# Substitutions in a minibinder against ATP synthase subunit epsilon

The target is F0F1 ATP synthase subunit epsilon from Hyphomicrobiales incertae sedis.

Target sequence: MASFPFELVSPERLVVSEEADEVTVPGIEGEFTVLAGHAPFITVLRPGIVTARSGSNARRYYVRGGFAEVNPTGLTILADLALPVEELNDARFATEIAAAEHAISLAHDDESRAKAQQQLAWIKDLQALVVPHHVHASH

Starting binder: EDLEELIREWREAFYKALDAADELLEAKANGEDDDEVEEALEEFEKEFRKFLKASKKLKEKLKELNR

The two are predicted to dock like this:
């Protein structure tokens, strides 16, 4: 089983630094999966879940705002916010949604507003996917 | 040297790289000619390299602090 170095970094902590077999990343243009030997690639992230698999284990991280860079040394995800999905709860999503709604109210042209609205939509879709599933899921 | 200063520098570089990425995506979406798309790409690569340097400094500091 081929593995590769994976790091997930936020401004205040090194969230993950370990070997992974497979990492699924929420790119701005769509979700993609990194395996060992993946071609070099840089993308902007949408709000979403990074899933890192090593053997039979999968670990999931919420990310919002950032870049993913794949290069010969591995995968580095550099995110403004990154935390384990287990740390998400209703209050955290309410904070994320409120911040996104606030960003819409601050937009001063149609392009900025549309981008902020898209951000909110992604966060709301993610809330629907994660919170009900997480509350009842066996870990 | 100071973590708070490194975070501030990282965020400045982060938003500059995001702005350059947005300009590149807009140039592609709007069907700009190849010269304009290439210029936007060069600007993004420049800003992204600065962001990677800031990220490296921040990462090294976080490791020193066991953060």

All structures and changes in binding here are computed predictions, not measurements.

## Step 1: Phe44Met+Arg67Ala

In the starting binder, our first baseline, Phe44 on helix 2 rests against target Ile42 and Phe67, while the terminal Arg67 makes a backbone-to-backbone hydrogen bond with target Leu14. The prediction is that these substitutions may make the binder far less potent at binding.

No reliable bound structure emerges, so the baseline stays. Backbone bonding needs no particular side chain, which makes the lost ring the likelier cause.

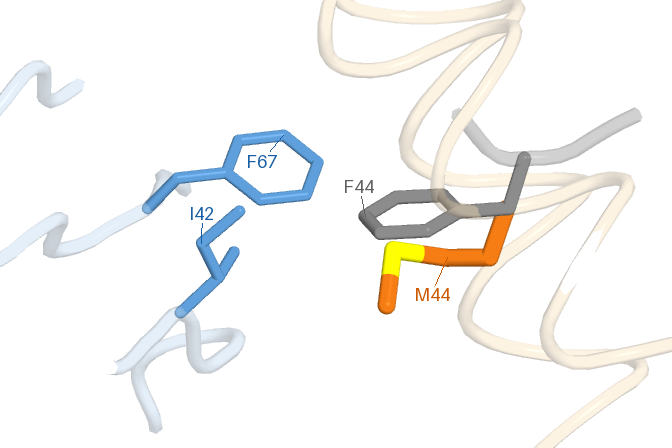
Phe44Met beside target Ile42 and Phe67, with the old side chain gray, the new one orange and target residues blue. The close-ups each come from a single predicted structure, whose polar contacts are dashed; a bond that most other predictions lack is treated as absent in the text.

## Step 2: Trp10Glu+Lys59Asn

Binder Trp10, on helix 1, lies against target Pro11, Leu78 and Asp80; binder Lys59, on helix 2, forms a salt bridge with target Glu7. The pair seems to diminish predicted affinity sharply.

The variant cannot be placed with confidence and is dropped. Lost ring packing, a new acid near target Asp80 and the missing salt bridge could all contribute.

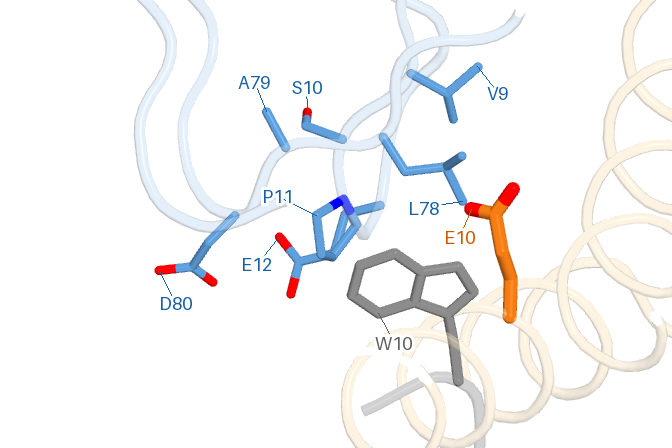
Trp10Glu with target Val9 to Glu12 and Leu78 to Asp80.

## Step 3: Leu18Val+Phe44Glu

Binder Leu18, on helix 1, touches target Val44 and Phe67, and binder Phe44 meets the same ring from helix 2. Consider replacing both, which tends to worsen modelled binding greatly.

The binding position becomes uncertain, and the baseline stands. Valine has less reach than leucine and glutamate is costly to bury, so this hydrophobic patch is probably poorly covered.

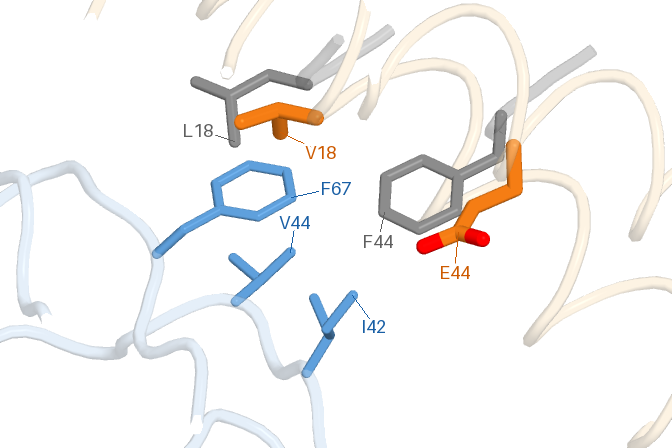
Leu18Val+Phe44Glu with target Ile42, Val44 and Phe67.

## Step 4: Trp10Phe

Only the binder's tryptophan over target Pro11, Leu78 and Asp80 changes here. As a result of Trp10Phe, predicted affinity falls steeply, and tryptophan stays.

There is no trustworthy complex to inspect, but a lone substitution locates the cause. Being aromatic is apparently insufficient: the larger indole may be needed to span these target residues.

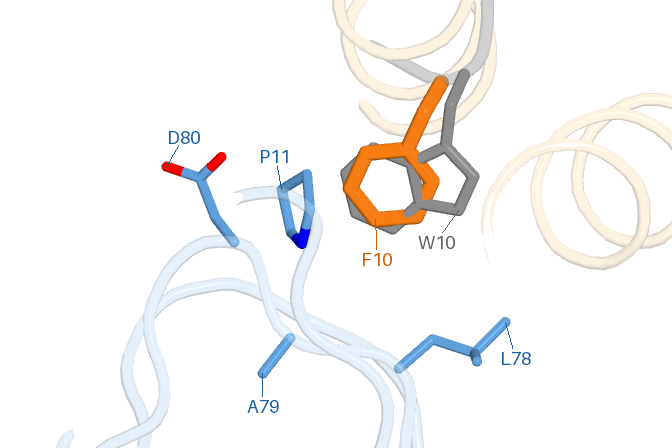
Trp10Phe with target Pro11, Leu78, Ala79 and Asp80.

## Step 5: Glu26Lys+Phe51Tyr

Binder Glu26, on helix 1, pairs with target Lys115 while sitting near the like-charged target Glu111. Binder Phe51, on helix 2, contacts target Phe67 and Leu78. The computed change in binding is a large decrease.

Neither substitution is kept, and the new contacts are unresolved. The charge reversal could repel target Lys115, or the tyrosine hydroxyl could be buried without a partner.

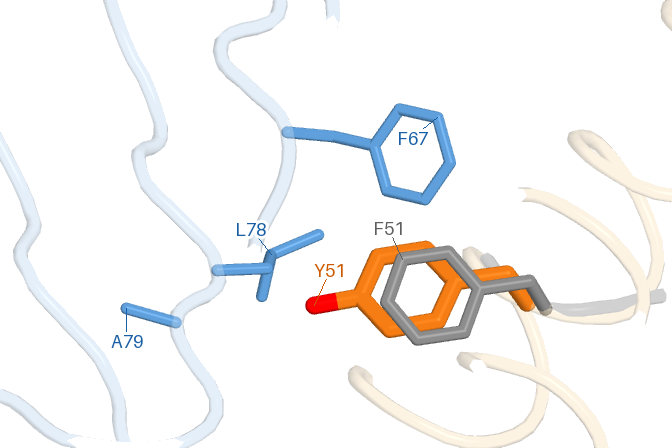
Phe51Tyr, laid onto the baseline's pose, with target Phe67, Leu78 and Ala79.

## Step 6: Leu18Phe+Phe51Tyr

Binder Leu18 and Phe51 both touch target Phe67, and reach target Val44 and Leu78 respectively. With these substitutions, the binder is predicted to grip far worse.

It finds no convincing placement and is set aside. Phe51Tyr is shared with step 5, which casts suspicion on the hydroxyl, although a rigid ring at binder position 18 might also crowd the patch.

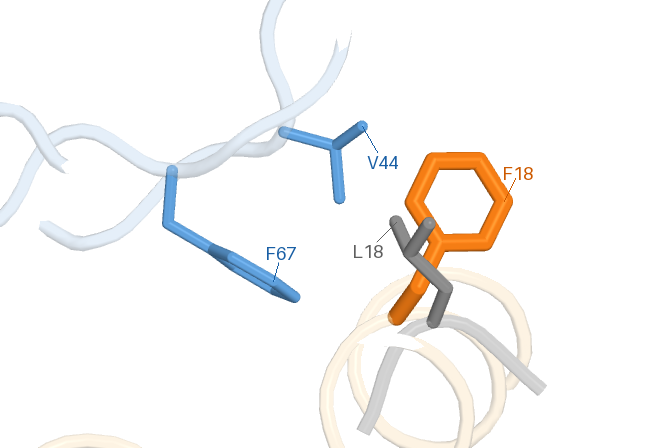
Leu18Phe with target Val44 and Phe67.

## Step 7: Phe14Ala+Arg67Tyr

Binder Phe14, on helix 1, covers target Gly65, Gly66, Phe67 and Asp80, while binder Arg67 bonds to the backbone of target Leu14. Modelling suggests the pair may leave the binder much less potent at binding than the baseline, which is retained.

No dependable structure results. Glycines leave the target's backbone open to close packing, and alanine is plausibly too short to reach it.

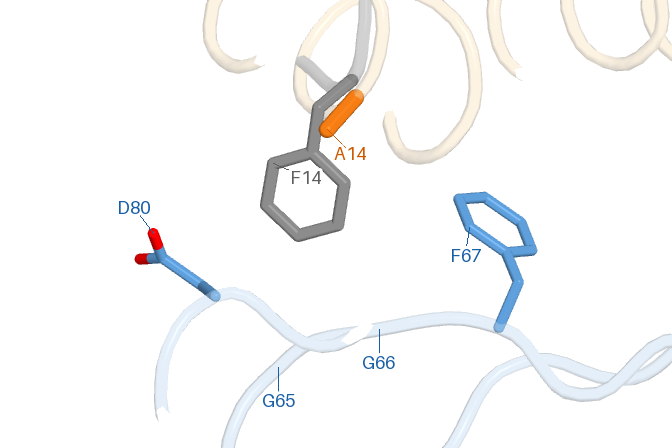
Phe14Ala, laid onto the baseline's pose, with target Gly65, Gly66, Phe67 and Asp80.

## Step 8: Tyr15Lys+Leu58Thr

Binder Tyr15, on helix 1, only grazes target Asp80, and binder Leu58, on helix 2, leans on target Pro11. These substitutions seem to diminish predicted affinity and are not kept.

In the binder, Lys15 finds no steady partner, Thr58 still meets target Pro11, and Lys59 stops packing against target Glu7. The smaller, more polar threonine may cover proline less well, though its effect is not isolated.

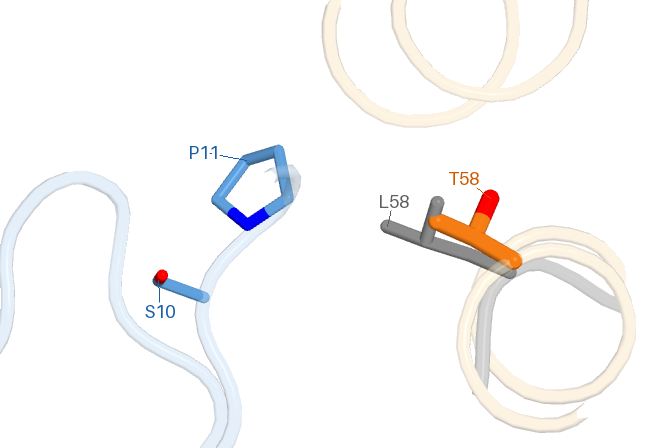
Leu58Thr with target Ser10 and Pro11.

## Step 9: Ala21Ser+Phe44Tyr

Binder Ala21, on helix 1, brushes target Val44 and Phe67; binder Phe44 sits against target Ile42 and Phe67. Consider adding a hydroxyl to each, which tends to worsen computed binding greatly, leaving the baseline in place.

Binder Ser21 grazes only target Val44, and binder Tyr44 hardly reaches the old ring's partners. Binder Leu18, Phe48 and Lys59 also lose packing, although binder Lys63 gains a salt bridge with target Glu7. Added polarity probably loosens the hydrophobic patch.

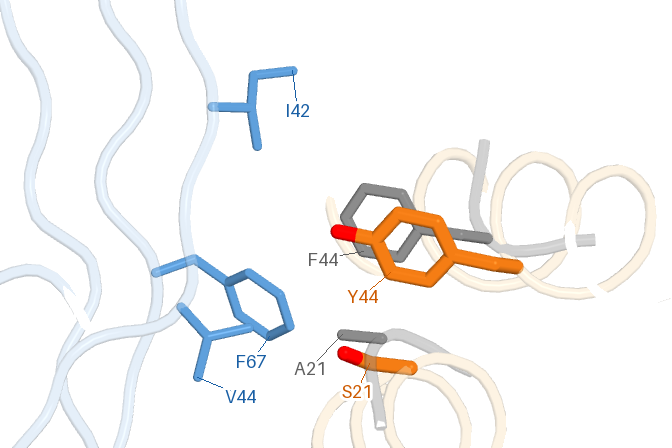
Ala21Ser+Phe44Tyr with target Ile42, Val44 and Phe67.

## Step 10: Arg11Leu

Binder Arg11, on helix 1, forms a salt bridge with target Asp80. After Arg11Leu, predicted affinity roughly holds, and the baseline is unchanged.

The leucine lightly touches target Pro11 and Asp80. Binder Phe14 loses its packing against target Gly65, as does binder Ser55 against target Leu78. The salt bridge appears dispensable here, perhaps because water competes for both charges.

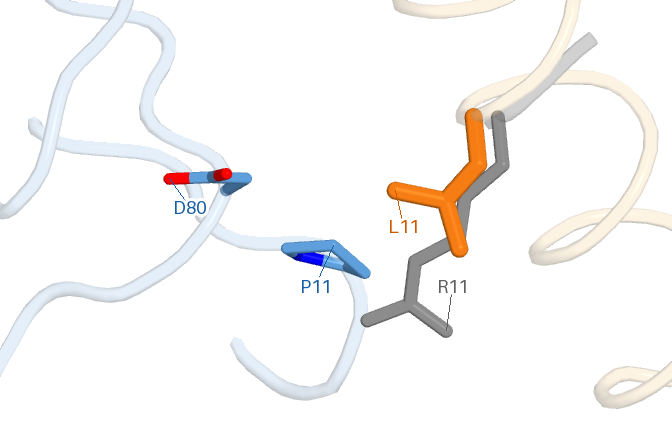
Arg11Leu with target Pro11 and Asp80.

## Step 11: Arg11Glu+Leu62Phe

Binder Arg11 pairs with target Asp80, and binder Leu62, late in helix 2, lies along target Glu12 and Arg13. The predicted effect on binding is a large decrease, so both original residues stay.

The complex is too uncertain to read. Since removing the positive charge is tolerated in step 10, the likelier causes are repulsion from target Asp80 or the bulk of binder Phe62.

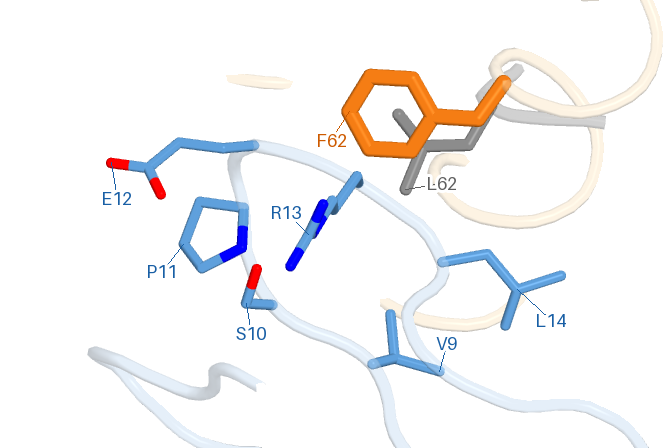
Leu62Phe with target Val9 to Leu14.

## Step 12: Phe14Met+Leu18Met

These binder residues sit one helical turn apart, Phe14 over target Gly65, Gly66, Phe67 and Asp80, and Leu18 over target Val44 and Phe67. With two methionines, the binder is predicted to grip better, and it becomes the baseline.

Binder Met14 contacts target Gly66 and Asp80, while binder Met18 keeps the leucine's partners. Binder Ala21, Leu25 and Lys59 gain packing against target Phe67, Glu29 and Val9 respectively; the lysine stops packing against target Glu7 but keeps the salt bridge. Flexible, unbranched side chains may let helix 1 settle more snugly, though neither methionine can be credited alone.

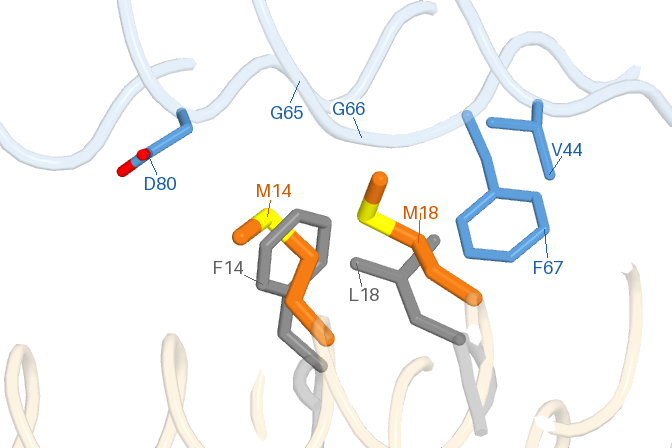
Phe14Met+Leu18Met with target Val44, Gly65, Gly66, Phe67 and Asp80.

## Step 13: Ser55Asp+Lys59Ile

On helix 2, binder Ser55 touches target Leu78, and binder Lys59 reaches target Glu7 and Val9. This pair may render the binder far less potent in predicted binding than the new baseline, and is discarded.

Binder Asp55 still meets target Leu78, and binder Ile59 keeps target Val9 without the salt bridge. Binder Ala21 loses its packing, while binder Arg11 gains target Pro11 and binder Tyr15 hydrogen-bonds to target Asp80. Those gains presumably cannot offset a lost charge pair and an acid pressed against leucine.

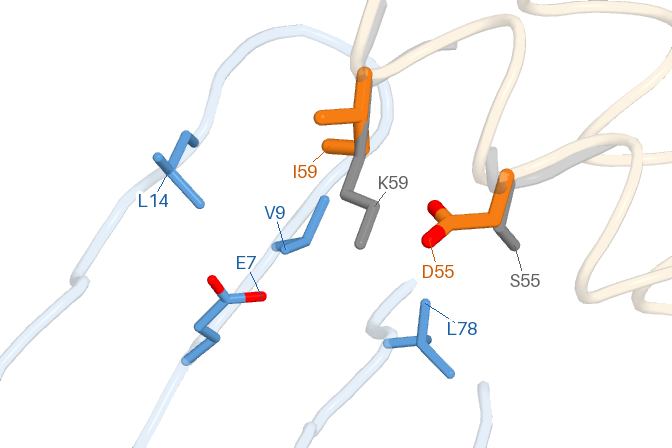
Ser55Asp+Lys59Ile with target Glu7, Val9, Leu14 and Leu78.

## Step 14: Ile7Ala

Binder Ile7, early in helix 1, presses on target Pro11. Ile7Ala seems to enhance predicted affinity, and joins the methionines in the baseline.

Alanine only skims target Pro11, and binder Arg11 now packs there. Trimming the branched side chain may make room for neighbours, and alanine also favors helices, but the contacts alone do not settle the reason.

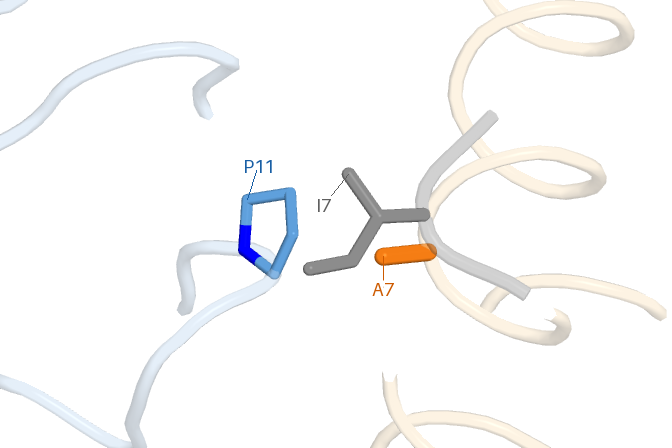
Ile7Ala with target Pro11.

## Step 15: Leu3Ile+Phe48Asn

Binder Leu3, on helix 1, scarcely reaches target Pro11, whereas binder Phe48, on helix 2, covers target Ile42, Phe67 and Glu69. Consider this pair, which tends to worsen modelled binding severely.

No credible arrangement is found, and the baseline stands. Exchanging a well-packed ring for a small polar amide probably matters more than the conservative change at the edge.

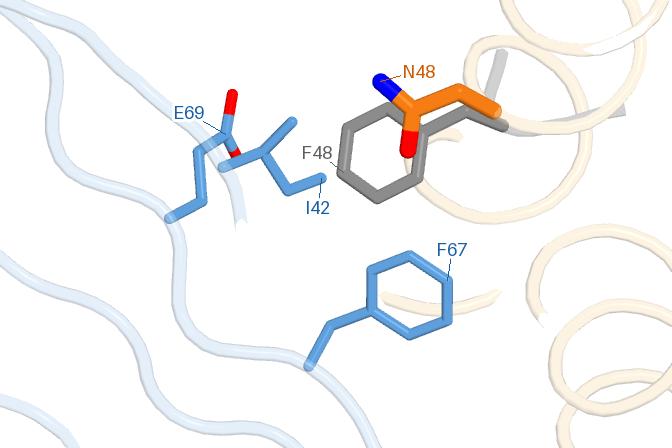
Phe48Asn with target Ile42, Phe67 and Glu69.

## Step 16: Trp10Glu

In the current baseline, binder Trp10 touches target Pro11, Leu78, Ala79 and Asp80. As a result of Trp10Glu, expected affinity drops sharply, so tryptophan remains.

The binder has no well-defined position on the target. Unlike step 2, this isolates the glutamate, and together with step 4 it suggests that the site needs a broad, largely nonpolar surface.

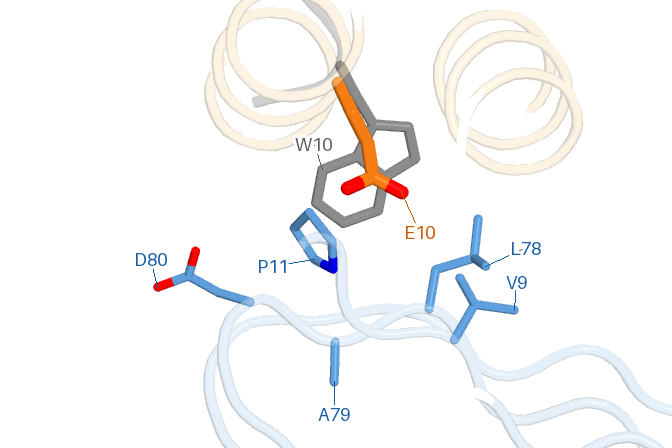
Trp10Glu with target Val9, Pro11, Leu78, Ala79 and Asp80.

## Step 17: Phe44Val+Lys59Tyr

Binder Phe44 now rests on target Phe67, while binder Lys59 pairs with target Glu7 and touches target Val9. The computed change in binding is a large decrease, and neither substitution is kept.

Binder Val44 makes no lasting contact, and binder Ala21 loses its packing on target Phe67. Binder Tyr59 hydrogen-bonds to target Glu7 and lies against target Glu7, Val9 and Leu14. These contacts apparently cannot replace the missing ring and salt bridge.

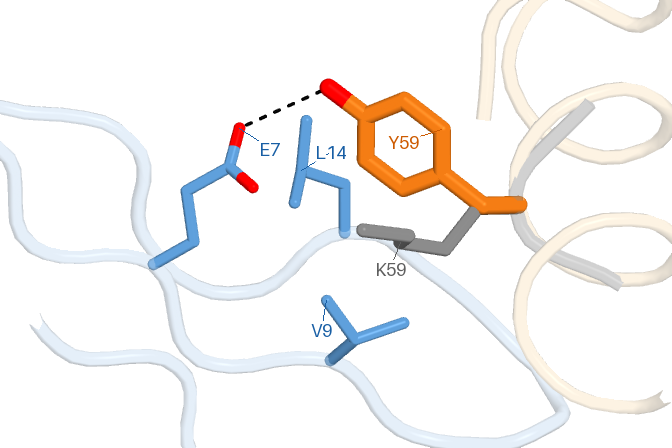
Lys59Tyr with target Glu7, Val9 and Leu14.

## Step 18: Met14Gly+Phe51Ala

Binder Met14 covers target Gly66 and Asp80, and binder Phe51 covers target Phe67 and Leu78. With this pair, the binder is expected to grip much worse, so the baseline stays.

The bound structure is unreliable. Removing both large side chains probably hollows out the interface, and glycine may also destabilize helix 1.

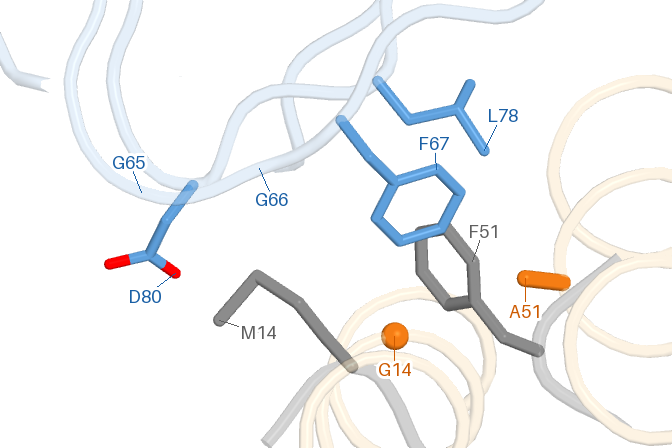
Met14Gly+Phe51Ala with target Gly65, Gly66, Phe67, Leu78 and Asp80.

## Step 19: Phe48Tyr

Binder Phe48 lies against target Ile42, Phe67 and Glu69. The prediction is that Phe48Tyr may leave the binder about as potent at binding as the baseline, and it is not carried forward.

Tyrosine preserves the packing and adds a hydrogen bond to target Glu69. That bond may simply repay the cost of taking the hydroxyl out of water.

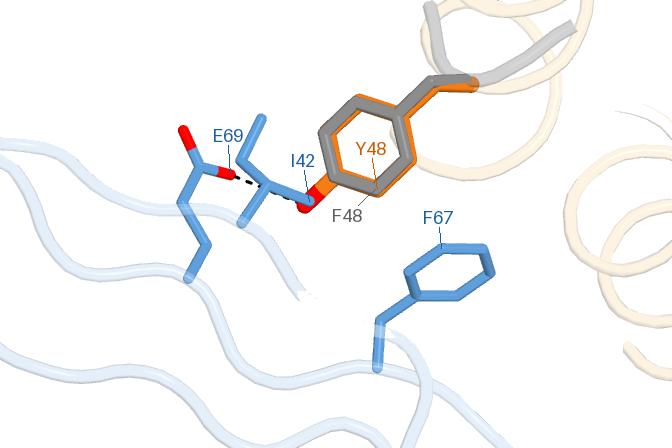
Phe48Tyr with target Ile42, Phe67 and Glu69.

## The final design and what the target wants

The best design carries Ile7Ala+Phe14Met+Leu18Met. It is predicted to bind far better than the start, with a confidently modelled interface.

Final binder: EDLEELAREWREAMYKAMDAADELLEAKANGEDDDEVEEALEEFEKEFRKFLKASKKLKEKLKELNR

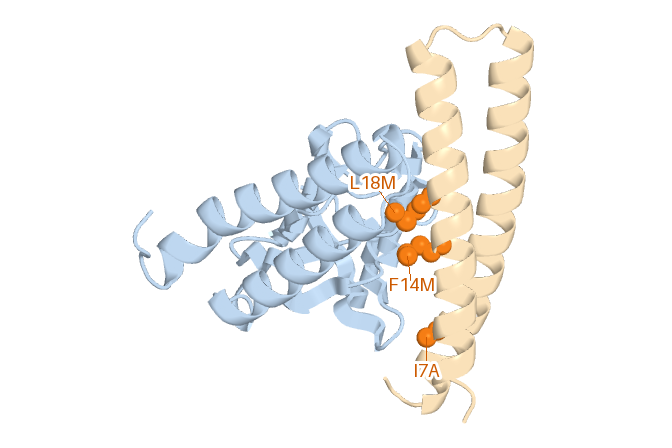
The whole final complex, with the target pale blue, the binder pale orange and the side chains of Ile7Ala+Phe14Met+Leu18Met as orange spheres.

The predictions favor broad hydrophobic coverage of target Phe67, Leu78 and Pro11. Binder Trp10 is the clearest requirement, since neither phenylalanine nor glutamate replaces it. They also favor keeping phenylalanine at binder positions 44 and 51, though these were only changed alongside other residues, and either phenylalanine or tyrosine at 48. Around these rings, the binder does best with flexible methionines together at 14 and 18 and a small alanine at 7.

Among the binder's charges, Lys59 opposite target Glu7 and Glu26 opposite target Lys115 look worth keeping, again on evidence from paired substitutions, while Arg11 tolerates leucine in the starting design. The predictions argue against shrinking the binder's central rings, placing acids against the hydrophobic patch or near target Asp80, and adding hydroxyls where no polar partner is available.